# Side-chain replacements in a minibinder against a tRNA intron endonuclease protein

The target was the tRNA intron endonuclease, catalytic-like protein, from Sulfolobaceae: MSNAFEELMDFLSKGDIEEAITRARLLEKNDKSAWNKFVVYLDLRTKGKKVSISNIGPSLGILDRNNKLVALVLVISENESIDMEKIIDLVKFAKSMRMEIFMALVDKYGDITYYTLEEINLTK

The starting design was a 66-residue minibinder: GKRRYTLRLREYDFDNDDLSPEEVALYPTIYLYITIDDDRNELEKEQELIGNVSPSFLPLKFRESN

Predicted starting complex, target first:
Amino acid sequence: MSNAFEELMDFLSKGDIEEAITRARLLEKNDKSAWNKFVVYLDLRTKGKKVSISNIGPSLGILDRNNKLVALVLVISENESIDMEKIIDLVKFAKSMRMEIFMALVDKYGDITYYTLEEINLTK
Amino acid sequence: GKRRYTLRLREYDFDNDDLSPEEVALYPTIYLYITIDDDRNELEKEQELIGNVSPSFLPLKFRESN
């Protein structure tokens, strides 16, 4: 529960840019994971996506024009330890709900690379 | 017992959502080969990253993260 993250999002929604910058500096300094989630949120918004804060794990949601959740974006920071069992579960959940699932990898410079995530069955 | 999964990651560009599957297949592809050992306790699962990643397609930033 990052109060700084929630405050940042609230100030942004109200257009309080100076307060949002202040909260962003605190988030960047004190909670890199939440900062990177915000960085990805902004990037998707600048690319014209309707983005929600997902209650489904550490992910963002992408909404269609009818506010239906159509994709999950799992935000992963460079150097983050990854619980692969939870990732597998999320991929299976998205498939069952007919949602796409992506991974957003954020490096130490704040640069984002997006990947599709798909479970495949190798013939072996 | 052990469970094995394969995840395929293909780079995606949200600026161009209209790419065909053939166009997407031209992007670098990463395969994660994941083994989950169900006999591990919960603490061991949280502290252990289990997976094989094909190094020929892994971005350098993944390799720098260890």
């Amino acid at each position: 529960m990052s109060n700084a993250f929630e405050e940042l999002m609230d100030f942004l929604s109200k257009g309080d840019i100076e307060e949002a910058i202040t909260r962003a500096r605190l988030l960047e300094k004190n909670d890199k994971s939440a900062w990177n989630k915000f960085v990805v949120y902004l990037d998707l918004r600048t690319k014209g996506k309707k983005v929600s804060i997902s209650n489904i794990g550490p992910s963002l949601g992408i909404l269609d024009r009818n506010n239906k959740l159509v994709a999950l974006v799992l935000v992963i920071s460079e150097n983050e330890s990854i619980d692969m069992e939870k990732i597998i579960d999320l991929v299976k959940f998205a498939k069952s709900m007919r949602m796409e699932i992506f991974m957003a990898l954020v490096d130490k410079y704040g640069d984002i690379t997006y990947y599709t995530l798909e479970e495949i069955n190798l013939t072996k | 017992g052990k469970r094995r999964y394969t995840l395929r990651l293909r780079e995606y560009d949200f600026d161009n959502d209209d790419l065909s599957p053939e166009e997407v297949a031209l992007y670098p592809t990463i395969y994660l080969y994941i083994t989950i050992d169900d006999d591990r306790n919960e603490l061991e699962k949280e502290q252990e990253l289990i997976g094989n990643v094909s190094p020929s397609f892994l971005p350098l930033k993944f390799r720098e993260s260890n």

The site centred on the target's Tyr114 to Ile120, which paired backbone to backbone with the binder's first strand and the start of the following loop. That loop reached toward the target's Leu44, Lys47, Lys49 and Phe102, while other binder side chains met a target helix bearing Met84, Glu85 and Ile88. All structures and effects on binding described here were computed, not measured. Each trial modified the best binder so far, called the reference.

Trial 1. Changing aspartate 15 to alanine and proline 59 to leucine was predicted to leave binding about the same. Ala15 still touched the target's Lys47 but could not form the salt bridge. Leu59 reached the target's Leu105 and Asp107, and the pose shifted. Gains and losses may have cancelled, and the starting design remained the reference.

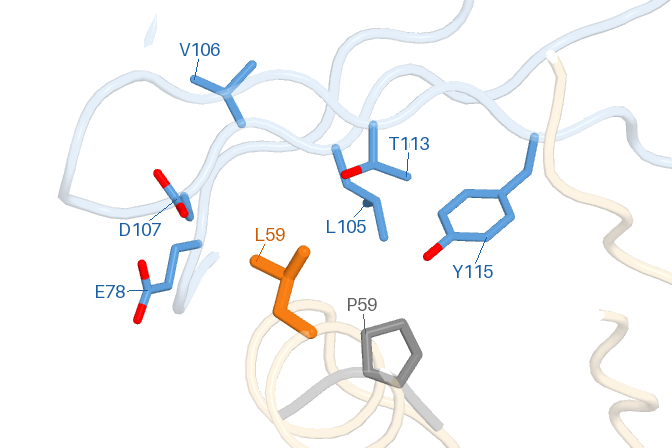
Proline 59 (gray) to leucine (orange), with target residues including Leu105, Asp107 and Tyr115 in blue. These views use one predicted model apiece and draw its polar contacts as dashes; the discussion ignores those that don't recur across predictions.

Trial 2. Changing tyrosine 12 to phenylalanine, tyrosine 33 to tryptophan and isoleucine 34 to threonine harmed predicted binding. The variant could not be placed reliably, so only the old contacts offered clues. Tyr12 had rested on the target's Phe102, Tyr114 and Thr116, and Ile34 on its Met84 and Ile88, a greasy pair that may suit polar threonine poorly.

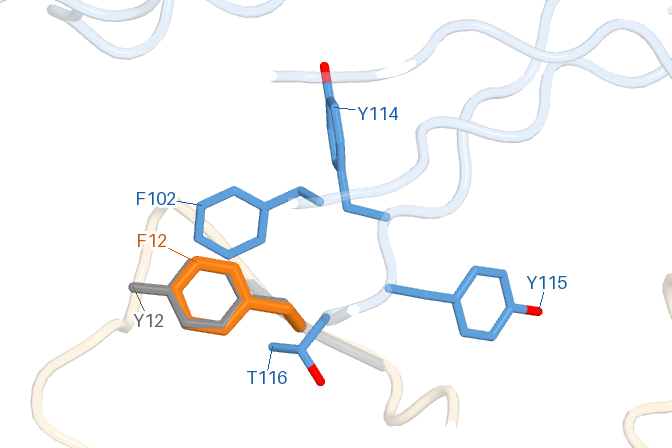
Tyrosine 12 to phenylalanine, beside the target's Phe102, Tyr114 and Thr116.

Trial 3. The form with arginine 10 to phenylalanine, isoleucine 34 to glutamate and phenylalanine 62 to valine performed far worse than the reference in the predictions. No dependable pose emerged. Burying a charge against the target's Met84 and Ile88 would be costly, making Glu34 a plausible but unproven cause.

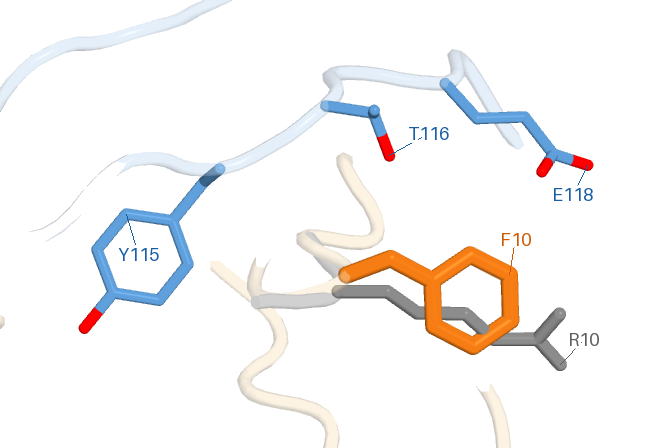
Arginine 10 to phenylalanine, beside the target's Tyr115, Thr116 and Glu118.

Trial 4. With arginine 8 to asparagine, tyrosine 12 to tryptophan and isoleucine 34 to aspartate, the binder was expected to bind far less tightly. Its placement was uncertain. Position 34 again traded a hydrophobic side chain for an acid, though the bulkier ring at 12 could also have contributed.

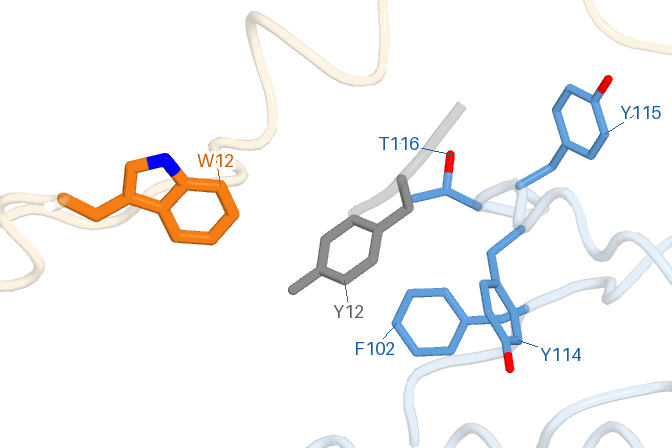
Tyrosine 12 to tryptophan, overlaid on the reference pose near the target's Phe102 and Tyr114.

Trial 5. Changing leucine 7 to proline, phenylalanine 14 to leucine and phenylalanine 62 to glutamine was predicted to weaken binding greatly. There was no trustworthy pose to inspect. Proline lacks a backbone NH and may have distorted the pairing strand, while Phe14 had nestled among the target's Leu44, Lys49, Ile62, Phe102 and Tyr114, a pocket leucine might underfill.

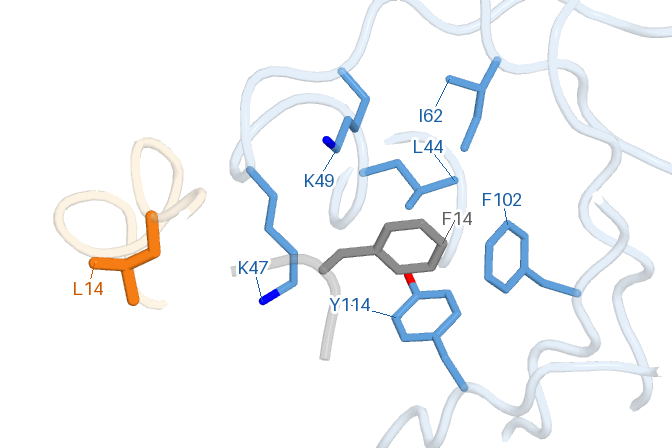
Phenylalanine 14 to leucine, overlaid on the reference pose among the target's Leu44, Ile62, Phe102 and Tyr114.

Trial 6. For modelled binding, changing leucine 7 to histidine, arginine 10 to tyrosine and glutamate 64 to asparagine was very harmful. Leu7 had lain against the target's Glu119, and Arg10 had bonded through its backbone to the target's Thr116. A disturbed first strand was possible, but without a reliable pose the cause stayed open.

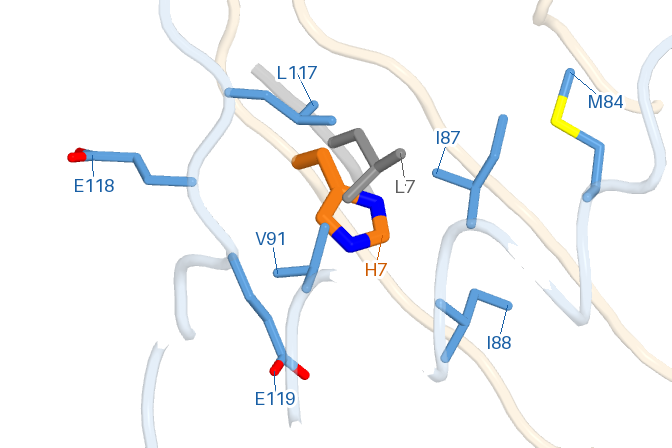
Leucine 7 to histidine, near the target's Ile88, Leu117 and Glu119.

Trial 7. The form with arginine 8 to serine and tyrosine 33 to histidine was computed to perform on a par with the reference. Ser8 lost the salt bridge to the target's Glu118 but kept the backbone hydrogen bond, suggesting that the charge pair was dispensable. Tyr33 had only grazed the target's Leu122.

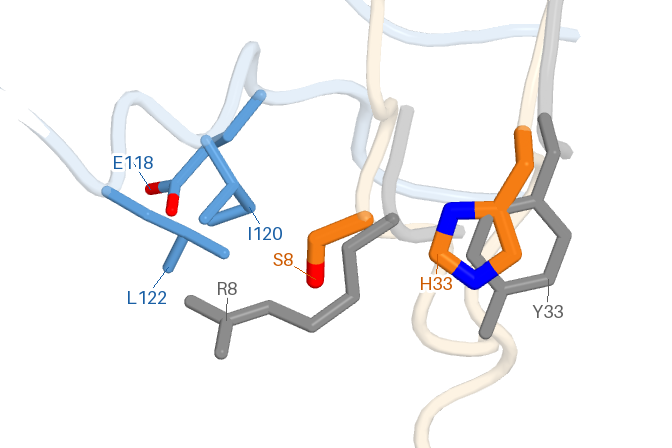
Arginine 8 to serine and tyrosine 33 to histidine, with the target's Glu118, Ile120 and Leu122.

Trial 8. With threonine 6 to valine and leucine 19 to glutamate, the binder appeared in the model to bind about as tightly. Valine, shaped much like threonine, kept the backbone bond to the target's Ile120 and the packing against its Ile120 and Leu122. Binder position 19 made no lasting contact in either form.

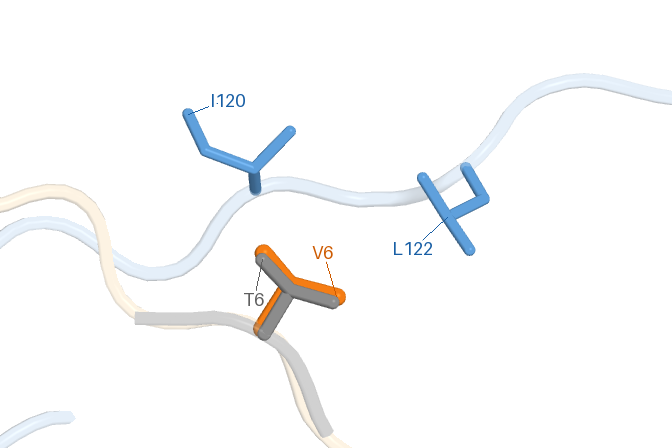
Threonine 6 to valine, beside the target's Ile120 and Leu122.

Trial 9. Changing arginine 3 to asparagine, leucine 7 to isoleucine and serine 65 to asparagine was predicted to leave binding essentially unchanged. Ile7 preserved the contact with the target's Glu119. Asn3 gave up a salt bridge to the target's Glu85, apparently another charge pair the binder could spare.

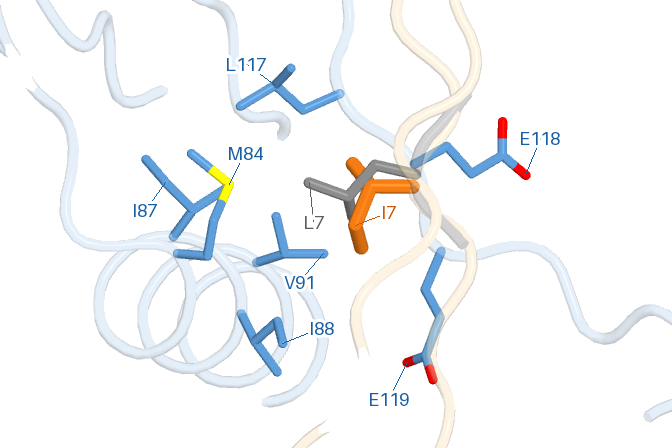
Leucine 7 to isoleucine, near the target's Ile88, Leu117 and Glu119.

Trial 10. For predicted binding, changing aspartate 15 to glutamate and aspartate 17 to glutamate was beneficial, and this variant became the reference. Glu17 kept the salt bridge to the target's Lys49, while Glu15 touched the target's Lys47 but lost that bridge. Longer acids may have fitted more comfortably, though the contacts did not explain the gain.

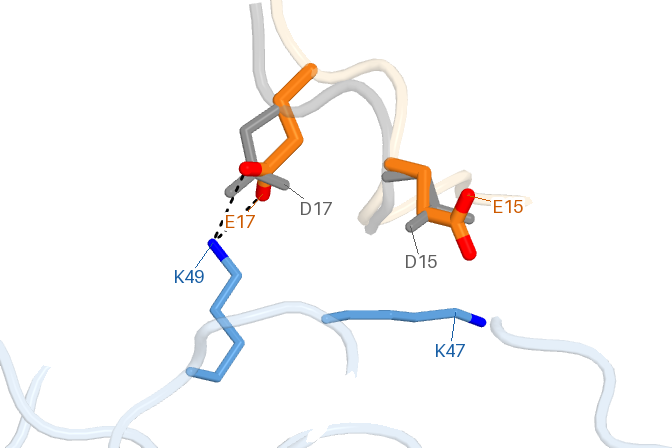
Aspartates 15 and 17 to glutamate, beside the target's Lys47 and Lys49.

Trial 11. The form with phenylalanine 14 to leucine and phenylalanine 62 to isoleucine performed worse than the reference in the predictions. Leu14 touched the target's Leu44, Lys47 and Tyr114 but no longer reached its Lys49, Ile62 or Phe102. Binder position 62 had no stable contact before or after, so an underfilled pocket was the likelier explanation.

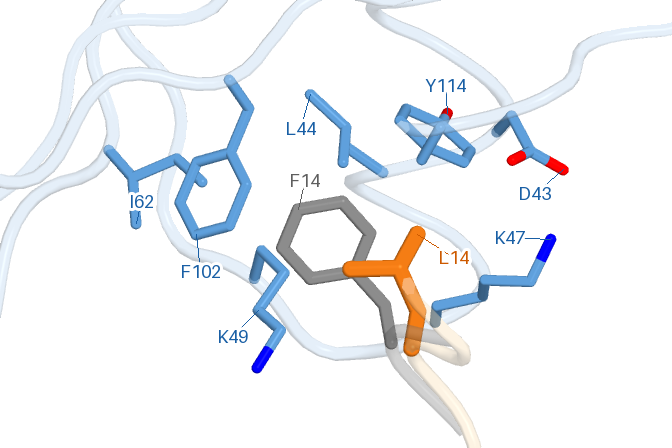
Phenylalanine 14 to leucine, among the target's Leu44, Lys49, Ile62, Phe102 and Tyr114.

Trial 12. With leucine 9 to tyrosine and phenylalanine 14 to serine, the binder was expected to bind far less tightly. No pose could be trusted. Small, polar serine would leave the pocket around position 14 largely empty, and tyrosine may have crowded the spot where Leu9 met the target's Met103, Tyr115 and Leu117.

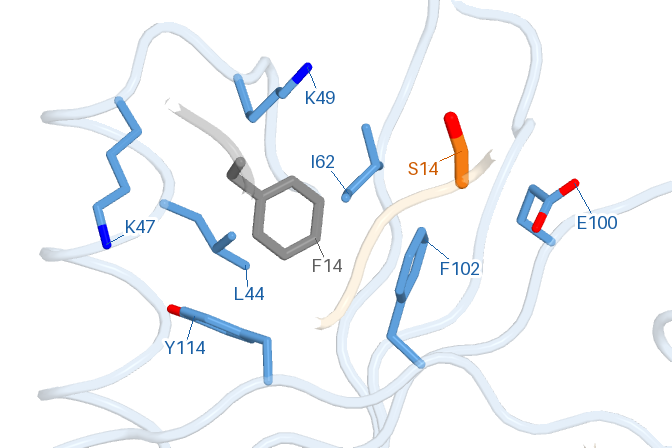
Phenylalanine 14 to serine, overlaid on the reference pose near the target's Leu44, Phe102 and Tyr114.

Trial 13. Changing proline 59 to serine, lysine 61 to arginine and arginine 63 to valine was predicted to strengthen binding greatly, and all three entered the reference. None of these positions had made steady contact before. Now the pose shifted and the binder's fourth strand paired with the target, Arg61 bonding backbone to backbone with the target's Glu80 and Ile82, and Val63 with its Ile82 and Met84. Ser59 and Arg61 also hydrogen-bonded to the backbone of the target's Asn79. Valine's preference for strands and the removal of a rigid proline may have helped, but no replacement was tested alone.

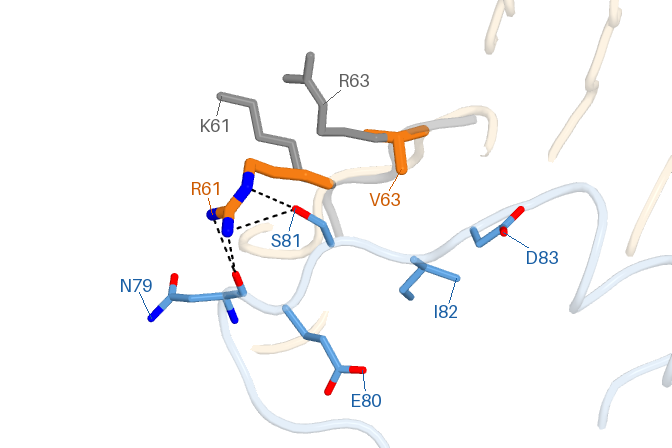
Lysine 61 to arginine and arginine 63 to valine, along the target's Asn79 to Asp83.

Trial 14. For modelled binding, changing glutamate 15 to proline, arginine 61 to leucine and phenylalanine 62 to tyrosine was very harmful. Leu61 lost the backbone pairing, and Tyr62 merely brushed the target's Ser81 and Ile82, whereas Phe62 had packed against its Ile82 and Met84. Pro15 also left the target's Lys47. The loosened fourth strand probably accounted for much of the drop.

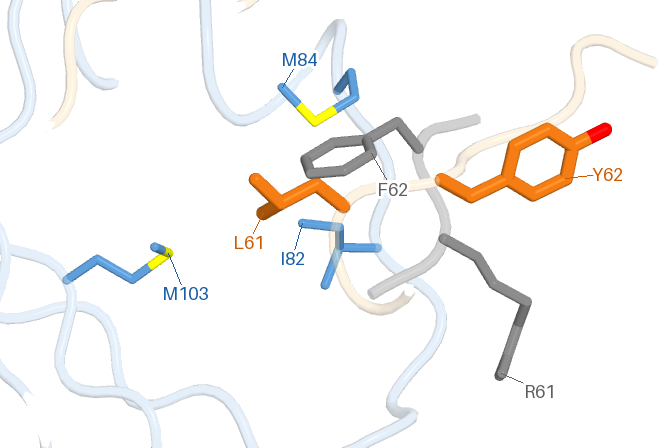
Arginine 61 to leucine and phenylalanine 62 to tyrosine near the target's Ile82, Met84 and Met103, with the old binder overlaid on the new pose.

Trial 15. The form with arginine 8 to lysine, isoleucine 30 to valine and serine 56 to tyrosine was computed to perform worse than the reference. Lys8 lost the salt bridge to the target's Glu118, and Val30 no longer reached its Tyr115, but both losses had been tolerated in trial 7. Suspicion therefore fell on bulky Tyr56, which met the target's Glu78 and Asp107 instead of Leu105 as nearby binder residues lost contacts.

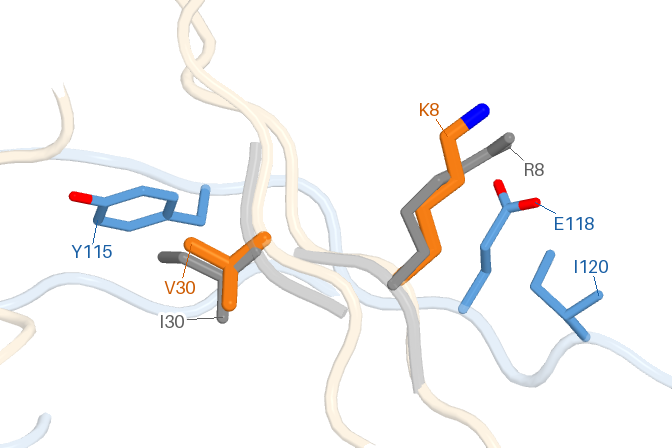
Arginine 8 to lysine and isoleucine 30 to valine, with the target's Tyr115, Glu118 and Ile120.

Trial 16. With tyrosine 5 to leucine, leucine 43 to tryptophan and glutamate 64 to tyrosine, the binder appeared in the model to bind far less tightly. Leu5 kept the target's Ile88 but exchanged its Lys92 for Glu119, and Trp43 lost the target's Met84. The pose shifted and Ser59 parted from the target's Asn79, perhaps because tryptophan was too large to fit.

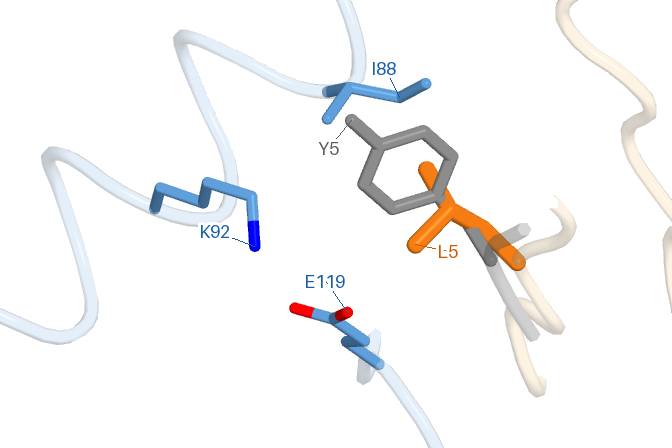
Tyrosine 5 to leucine, beside the target's Ile88, Lys92 and Glu119.

Trial 17. Changing glutamate 15 to aspartate and arginine 61 to lysine was predicted to leave binding about the same, so the reference stood. Asp15 regained its salt bridge to the target's Lys47. Lys61 lost arginine's side-chain hydrogen bonds but kept the backbone pairing. Both replacements restored starting residues, hinting that the earlier gains owed more to binder positions 17 and 59 or 63.

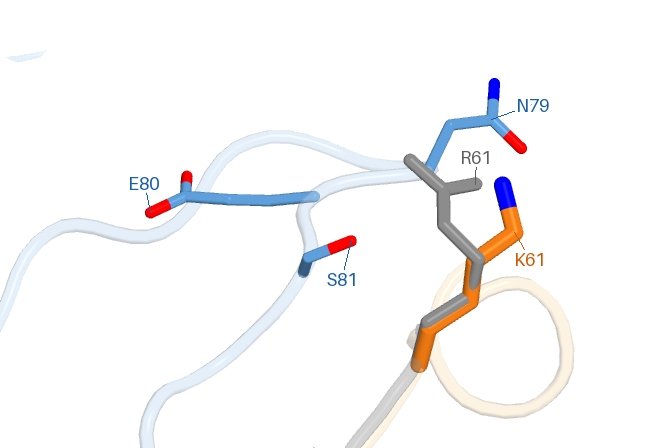
Arginine 61 to lysine, beside the target's Asn79, Glu80 and Ser81.

Trial 18. For predicted binding, changing leucine 49 to proline, serine 56 to glutamate and serine 59 to arginine was very harmful. The serines had touched the target's Leu105 and Asn79, but their long, charged successors made no steady contact, and backbone bonds to the target's Glu80 and Met84 disappeared. Proline may also have disrupted the binder's third strand.

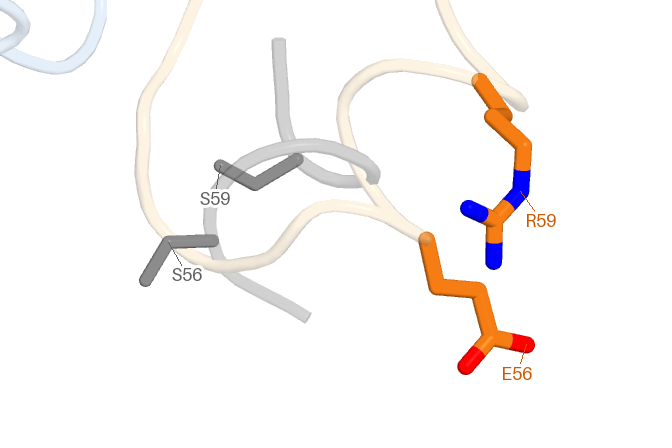
Serine 56 to glutamate and serine 59 to arginine, with the old binder overlaid on the new pose and no target residue close enough to draw.

The best design came from trial 13 and was predicted to bind far better than the start. It carried Glu15, Glu17, Ser59, Arg61 and Val63: GKRRYTLRLREYDFENEDLSPEEVALYPTIYLYITIDDDRNELEKEQELIGNVSPSFLSLRFVESN

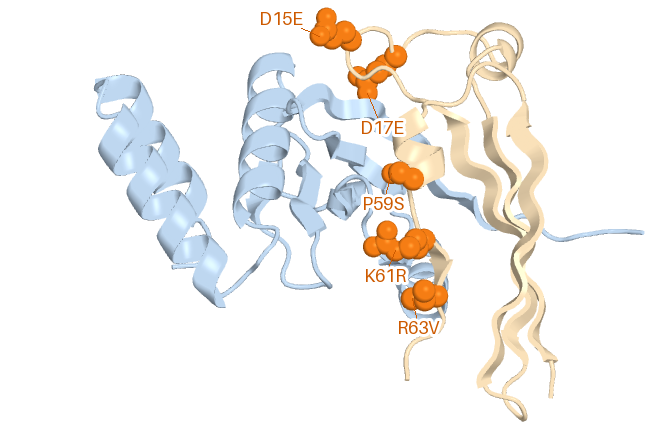
The final complex, with the target pale blue, the binder pale orange and side chains that differ from the start as orange spheres.

The predictions favored a binder that paired with two target segments, Tyr114 to Ile120 and Glu80 to Met84. On the first, they favored a large aromatic at binder position 14 to fill the pocket, supported by Tyr12, aliphatic residues at 7 and 9, and glutamate at 17 facing the target's Lys49. On the second, they favored small serines at binder positions 56 and 59, arginine or lysine at 61, phenylalanine at 62 and valine at 63. The binder's Tyr5, Ile34 and Leu43 supplied hydrophobic cover for the target's Met84 and Ile88, while salt bridges from binder positions 3, 8 and 15 seemed optional.

The predictions disfavored variants with a smaller residue at binder position 14, a polar or acidic one at 34, extra bulk at 9, 43 or 56, or proline within a strand. Each of those replacements came with others, so the individual warnings are inferences.